How does an antibody hold a surface where tryptophan rings and prolines lie among acidic side chains, mostly on loops? Nonpolar groups gain from being covered, while carboxylates give up their water reluctantly. That was the problem posed by this site on a cupin domain-containing protein from Bacteroidota.

The target sequence was: MPFIDYNSRTKFKIWDGIYGSVAHSDKATYCHFTIEDGTILPEHSHVHEQWCHVIEGELEFDIAGEKSVLRPGMSAFIPSWAPHSARALTACKVIDCFTPAREDFIELERKAAAEE

The starting antibody Fv was: VH: QVQLKQSGPGLVQPSQSLSITCTVSGFSLSNHAAHWVRQSPGKGLEWLGVIYPKGIIRYNTPFTSRLSINKDNSKSQVFFKMNSLQSNDTAIYYCARVGTGLKIEIDYWGQGTLVTVSA VL: DILLTQSPVILSVSPGERVSFSCRASQSVRSYLHWYQQRTNGSPRLLIKYATTLNDGIPSRFSGSGSGTDFTLSINSVESEDIADYYCQQILELPWTFGAGTKLELK

In silico complex, binder last:
Amino acid sequence: MPFIDYNSRTKFKIWDGIYGSVAHSDKATYCHFTIEDGTILPEHSHVHEQWCHVIEGELEFDIAGEKSVLRPGMSAFIPSWAPHSARALTACKVIDCFTPAREDFIELERKAAAEE
Amino acid sequence: QVQLKQSGPGLVQPSQSLSITCTVSGFSLSNHAAHWVRQSPGKGLEWLGVIYPKGIIRYNTPFTSRLSINKDNSKSQVFFKMNSLQSNDTAIYYCARVGTGLKIEIDYWGQGTLVTVSA
Amino acid sequence: DILLTQSPVILSVSPGERVSFSCRASQSVRSYLHWYQQRTNGSPRLLIKYATTLNDGIPSRFSGSGSGTDFTLSINSVESEDIADYYCQQILELPWTFGAGTKLELK
Repeated sequence: MPFIDYNSRTKFKIWDGIYGSVAHSDKATYCHFTIEDGTILPEHSHVHEQWCHVIEGELEFDIAGEKSVLRPGMSAFIPSWAPHSARALTACKVIDCFTPAREDFIELERKAAAEE
Repeated sequence: QVQLKQSGPGLVQPSQSLSITCTVSGFSLSNHAAHWVRQSPGKGLEWLGVIYPKGIIRYNTPFTSRLSINKDNSKSQVFFKMNSLQSNDTAIYYCARVGTGLKIEIDYWGQGTLVTVSA
Repeated sequence: DILLTQSPVILSVSPGERVSFSCRASQSVRSYLHWYQQRTNGSPRLLIKYATTLNDGIPSRFSGSGSGTDFTLSINSVESEDIADYYCQQILELPWTFGAGTKLELK
């Protein structure tokens, strides 16, 4: 189906304080996440290029040693394997895109749907 | 079988340099970060630094002026070099593998390299 | 840097006893705390990840609990192979830091 309503898709957590729903193509995963106020995602890296678009709130990123606070209308681009961490200064809503598709998120979605 | 195999122990004179080679097997350094941790009587377990798959490096702040971490992905080797050693640098030095993505844990350790700095 | 304080320094037990190890952080690390075992002449071995999750291949007699600043590792029936040093580690922020360890020994 080329038309996606994230509100009707399975909700699941990817991390403590980060939850929402995702959609996948052969090449990408798009995510609509809510991030709880005060959430910390410690420094990590992954093969996926990542775009994080802030829709609501203030989200601090550290990407390869460069820090910035993102607000609505701002985005972060995280190159493949770049180390990064994040801290929610408020409750946030974000749209993330990953290329290639996040197979770990596909599995988390599948597990959450089976529990419904 | 994941293994991290470190070059052997060393006796180092004060102010000299330490070099350790960590040769990995069962995984690729292009897909996992490699960390260095040492264990000493005075400070216990101490994180020293990390090299990420594409070569970005973080050092623990006290070591930034004298520590160099490098690697060669094609040889499956990570290189640790520390300059200007003193007696309180006597420790067992470990290379370690960390997971990818949201798996932020050391899942495999090298066997350790005992380094003794003479008084 | 985040300080992790482990207590006691030494635990002396008989086989079959239940034992608990304490780790306290100087600030909240939420659930971002791991536990390691190190036997004499061995490298550390991951036991518990994210405060409560048993690592693959670790016997079910090990368990972890806590969040925030206070964490506990437990062995519900100590076996002789469990004689080792035990360390907690936080992964909330770099530099990663470790507790000073608790030694488990036989009476």

All structures and binding effects here were inferred by computation, not observed. Binder residues carry HC or LC, for heavy or light chain, and unmarked residues are the target's. Numbering is sequential along each chain.

The first design combined HC K54H, HC G101W and LC Y50H. The lysine had rested on W81 and the tyrosine on W15, while the CDR-H3 glycine shared a backbone hydrogen bond with S45. After these substitutions, the binder showed a large loss in predicted affinity relative to the start, our running best. No reliable pose emerged. An indole may have crowded that close backbone approach, though nothing isolated its effect.

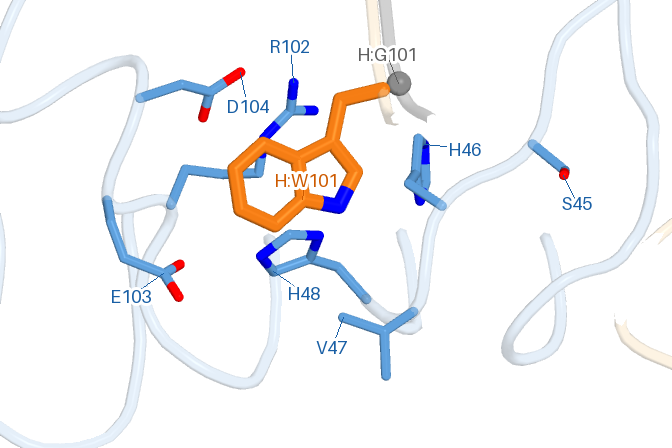
HC G101W is shown near S45, H46 and H48, with the old residue gray, the new orange and the target blue. Throughout, dashed lines are the polar contacts of just the one model drawn; the discussion ignores those that don't recur across predictions.

Next came HC S30A, HC L102R and LC Y50W. The serine had grazed W81, the leucine had covered I14 and W15, and the tyrosine had touched W15. This binder roughly matched the running best in the predictions. HC R102 hydrogen-bonded to the I14 backbone and lay against W15 and L108, while the other positions kept their contacts. Arginine's hydrocarbon stem apparently could stand in for leucine. The start was retained.

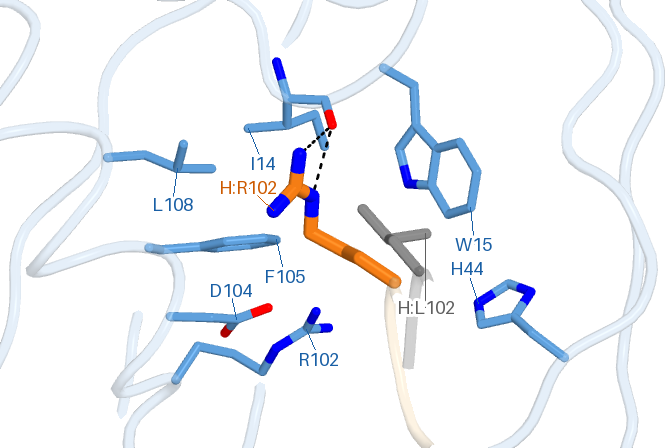
HC L102R appears beside I14, W15 and L108.

HC P53A, HC L102P and LC Y50D changed residues lying against W81, against I14 and W15, and against W15, respectively. Under this variant, the modelled interaction was strongly disfavoured, with no dependable pose. Proline may have distorted CDR-H3, and aspartate would be a poor cover for tryptophan.

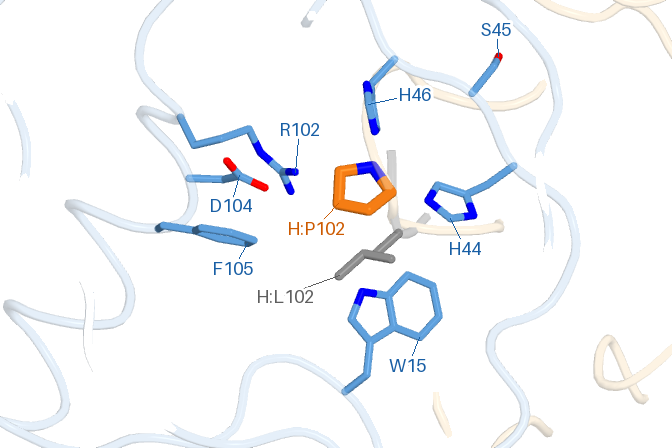
HC L102P is drawn with W15, H44 and F105.

Another design joined HC P53D and HC L102F, at those same nonpolar contacts, with LC R30D, where the CDR-L1 arginine had paired with D16. After these changes, computed affinity fell far below the running best. The binder could not be placed with confidence, but adding carboxylates opposite an acidic site was a plausible cause.

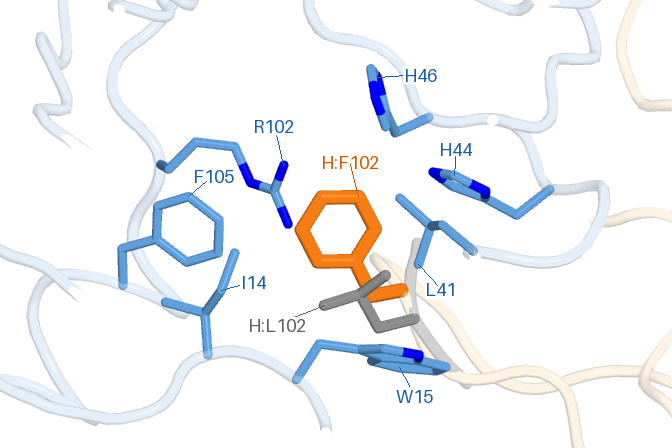
HC L102F is shown among I14, W15 and H44.

Then came HC I56Y, HC L102R and LC N55Q. The CDR-H2 isoleucine had touched P83 and the leucine I14 and W15, while the asparagine had no lasting partner. This binder was predicted to outbind the running best, and all three substitutions were carried forward. HC Y56 spread across A64, W81, A82 and P83, and HC R102 bonded to the I14 backbone while contacting W15, F105 and L108. LC Q55 stayed unengaged, and LC Y32 lost its hydrogen bonds to W15 and I40. Since the arginine had already appeared in a tie, the tyrosine's broader coverage was a likely, though unproven, explanation.

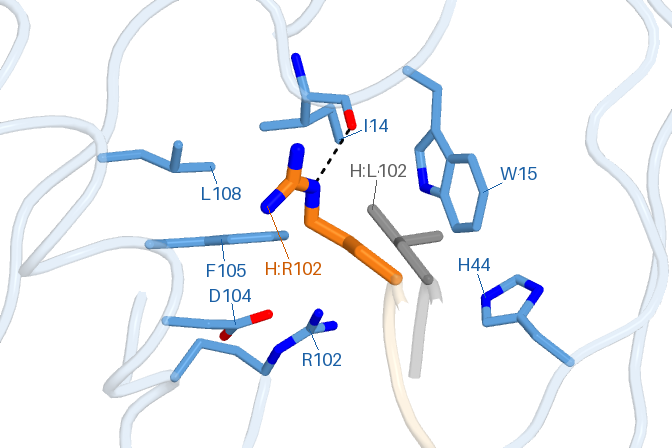
HC L102R appears with I14, W15, F105 and L108.

On that background, HC S30N, HC Y56N and HC R58H replaced the serine skimming W81, the new tyrosine over P83, and a CDR-H2 arginine salt-bridged to E43 and D62. Binding under this variant was predicted to be heavily disfavoured. The pose shifted: HC N30 brushed A64 and G65, HC N56 hydrogen-bonded to E43, and HC H58 found no stable partner. A short, mostly neutral histidine probably could not hold the acidic pair, and the tyrosine's packing was gone too.

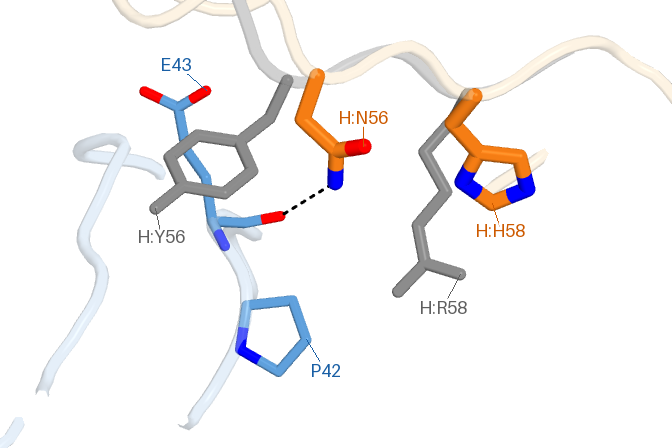
HC Y56N and HC R58H are shown near P42 and E43, with the old binder laid onto the new pose.

HC N31F, HC T100L and LC L92M altered an asparagine at the fringe of W81, a threonine against that ring, and a leucine on I40. After these substitutions, the binder lost predicted affinity relative to the running best. HC F31 and HC L100 both met W81, and LC M92 still covered I40, so the contacts did not explain the loss.

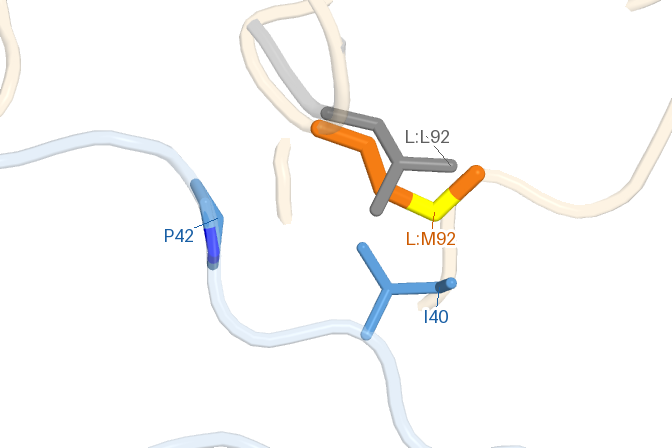
LC L92M is drawn beside I40 and P42.

The next design carried HC Y52L, HC K54L and HC I104N. The tyrosine had hydrogen-bonded to E43 and lain against E43, S45 and P83; the lysine had touched W81, and the isoleucine W15, P42 and H44. This binder fell far short of the running best in the model and yielded no trustworthy pose. Losing the tyrosine's hydrogen bond and putting an amide among the target's rings could both have contributed.

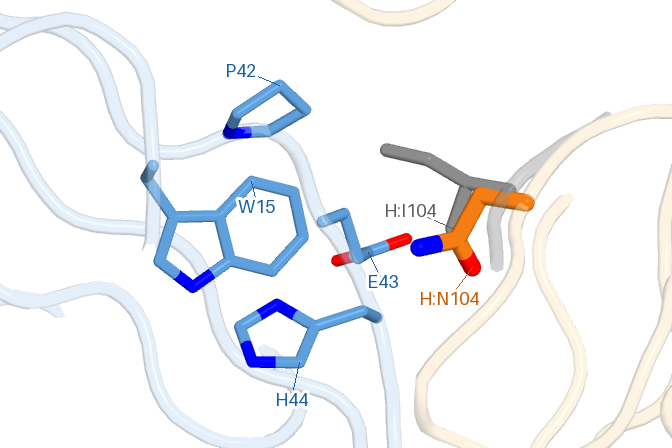
HC I104N, laid onto the earlier pose, appears near W15, P42 and H44.

HC R102E, LC R30I and LC Y32A replaced the arginine beside I14 and W15, an arginine now bridging D16 and E36, and a tyrosine contacting W15, D16 and P42. Under this variant, the computed interaction was strongly disfavoured. HC E102 touched L41 and H44 and paired with the target's own R102, but sat near D104. LC I30 made only glancing contacts, and LC A32 none that lasted. Charge repulsion and the lost CDR-L1 contacts probably outweighed the new salt bridge.

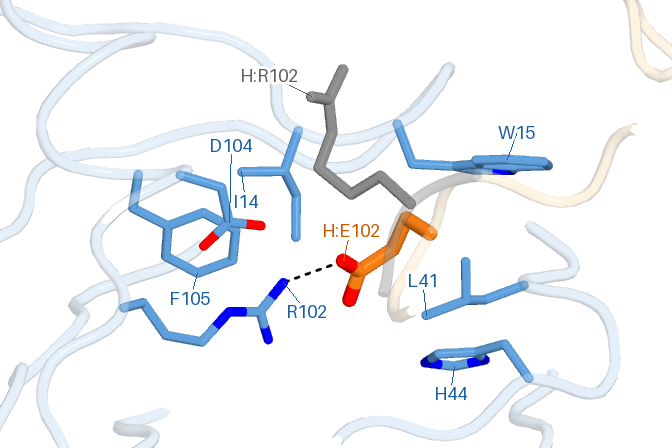
HC R102E is shown with target residues L41, H44, R102 and D104.

In CDR-L3 came LC I91V, LC E93L and LC L94Y. The isoleucine had rested on P42 and the leucine on E43, while the glutamate had no consistent contact. After these substitutions, the binder showed a gain in predicted affinity and became the running best, keeping all three. LC L93 reached I40 and LC Y94 lay along E43, although LC V91 only brushed P42 and HC I104 left H44. Trading an idle acid for nonpolar contact may have helped, but the credit belonged to the group.

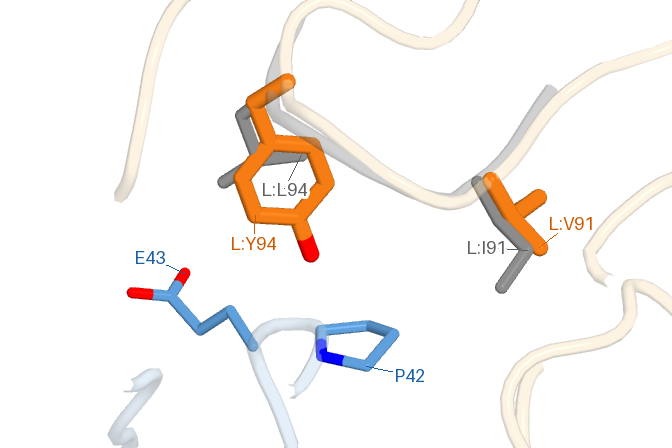
LC L94Y and LC I91V appear beside P42 and E43.

HC Y52R, HC G101E and LC R30W changed the tyrosine bonded to E43, the glycine bonded to S45, and the arginine touching D16 and paired with E36. This binder was expected to underperform the running best by a wide margin. Without a credible pose, lost polar pairings and crowding near S45 remained conjectures.

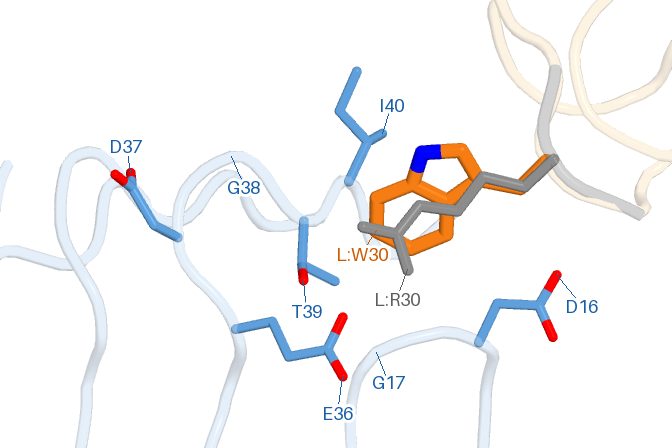
LC R30W, laid onto the earlier pose, is shown near D16, E36 and I40.

HC G101E, at the S45 contact, then returned with HC Y52M and LC Y32H, replacing tyrosines on E43 and P83 and on W15, D16 and P42. The predicted interaction was again strongly disfavoured. HC E101 kept the backbone bond but approached D104, HC M52 lost E43, and LC H32 lost D16. HC R102 traded its I14 hydrogen bond for a salt bridge to D104, close to the target's R102. A side chain could thus fit at HC 101, but like charges and missing hydrogen bonds probably made this combination costly.

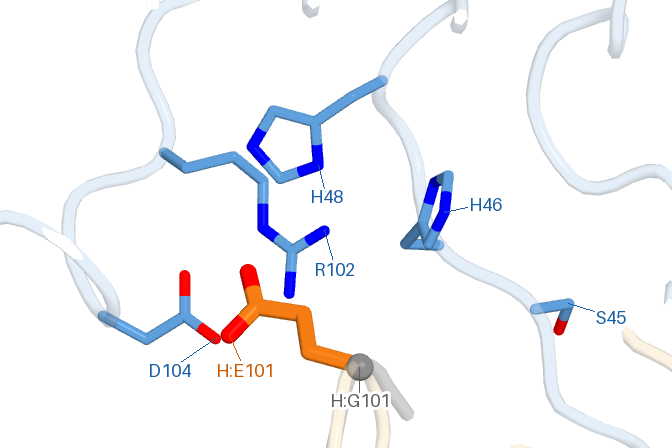
HC G101E is drawn with S45, H46, H48 and D104.

HC N31D and HC T100P changed two neighbours of W81, while HC R102L replaced the arginine bonded to I14 with the original leucine. After these substitutions, predicted affinity was about level with the running best, which stayed in place. Both W81 contacts survived, and HC L102 covered I14, W15 and F105, suggesting that the arginine's hydrogen bond was dispensable here.

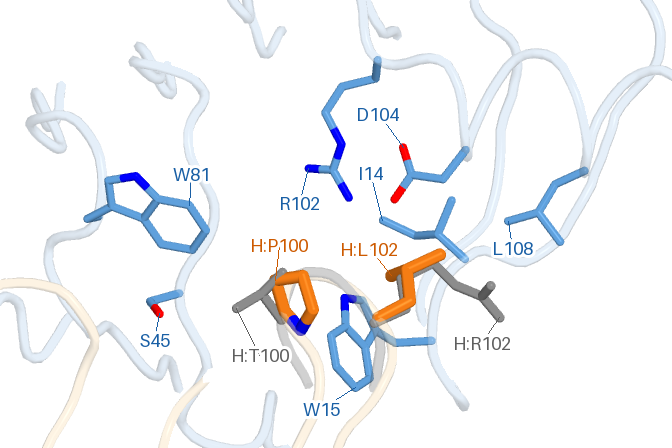
HC R102L and HC T100P appear with I14, W15 and W81.

HC K54F, HC R58K and HC R102V altered the contact with W81, the bridges to E43 and D62, and the contacts around I14 and W15. This binder underperformed the running best in the predictions. HC F54 spread over A64, W81, A82 and P83, but HC K58 held only E43, and HC V102 touched W15, H44 and H46. HC T100 also left W81, and HC G101 lost its S45 bond. The added packing apparently could not repay those losses.

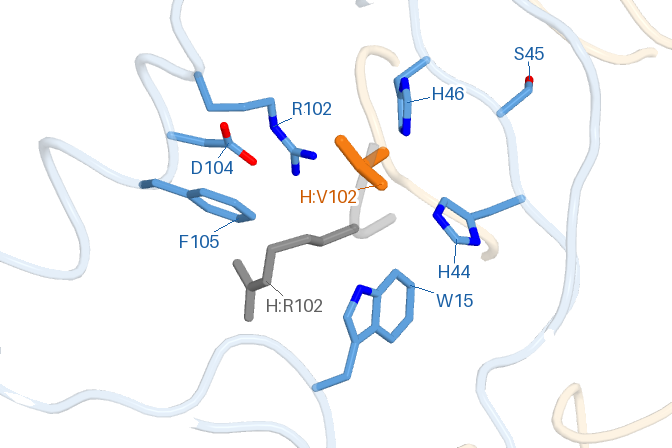
HC R102V is shown beside W15, H44 and H46.

HC N31M, HC Y56V and HC R58D replaced the asparagine on W81, the tyrosine contacting A64, G65 and P83, and the arginine bridging E43 and D62. Under this variant, modelled binding was heavily disfavoured, and no convincing pose was found. An aspartate facing two carboxylates was a likely liability, as was the missing aromatic ring.

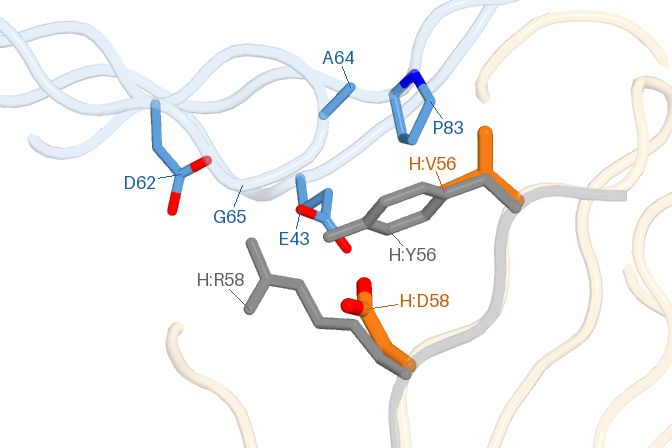
HC Y56V and HC R58D, laid onto the earlier pose, appear near E43, D62 and P83.

HC Y52K, HC G101R and LC V91P changed the tyrosine on E43 and P83, the glycine at S45, and the valine skimming P42. After these substitutions, predicted affinity dropped far below the running best, leaving the pose uncertain. Positive charge alone seemingly could not replace the shapes of tyrosine and glycine, though proline may also have disturbed CDR-L3.

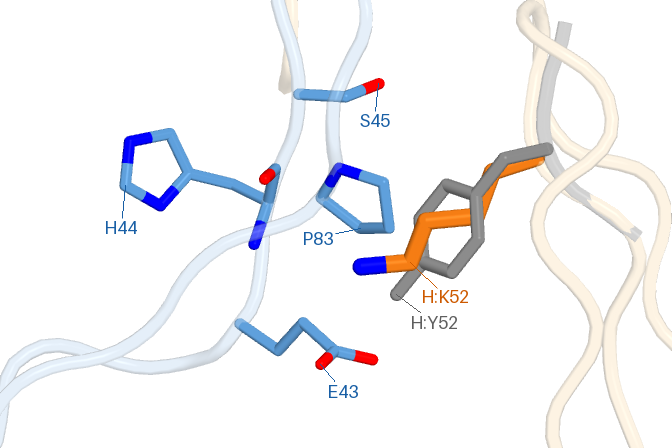
HC Y52K, laid onto the earlier pose, is drawn near E43, S45 and P83.

The best design overall therefore carried HC I56Y, HC L102R, LC N55Q, LC I91V, LC E93L and LC L94Y. It was predicted to bind far better than the start, through a confidently modelled interface.

Its sequence was: VH: QVQLKQSGPGLVQPSQSLSITCTVSGFSLSNHAAHWVRQSPGKGLEWLGVIYPKGYIRYNTPFTSRLSINKDNSKSQVFFKMNSLQSNDTAIYYCARVGTGRKIEIDYWGQGTLVTVSA VL: DILLTQSPVILSVSPGERVSFSCRASQSVRSYLHWYQQRTNGSPRLLIKYATTLQDGIPSRFSGSGSGTDFTLSINSVESEDIADYYCQQVLLYPWTFGAGTKLELK

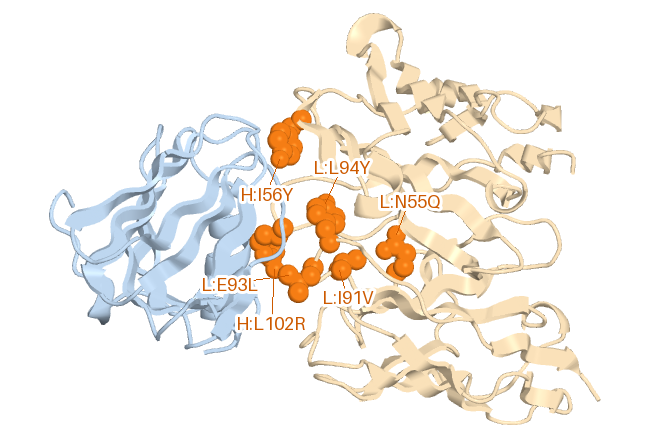
The whole complex is shown with the target pale blue, the binder pale orange and the substituted side chains as orange spheres.

What did this target want? The predictions favoured arginine at HC 58 for E43 and D62, arginine at LC 30 near D16 and E36, and glycine at HC 101 against the S45 backbone. They favoured tyrosines that both packed and hydrogen-bonded at HC 52, HC 56 and LC 32. Around W15, they accepted leucine or arginine at HC 102, alongside isoleucine at HC 104. In CDR-L3, they preferred the combination that put leucine at LC 93 on I40 and tyrosine at LC 94 on E43.

They disfavoured designs that placed acids near the target's carboxylates, removed those tyrosines or enlarged HC 101, and designs with extra nonpolar bulk at HC 31, HC 54 or HC 100 brought no gain. Because substitutions always came in groups, each positional preference remained an inference.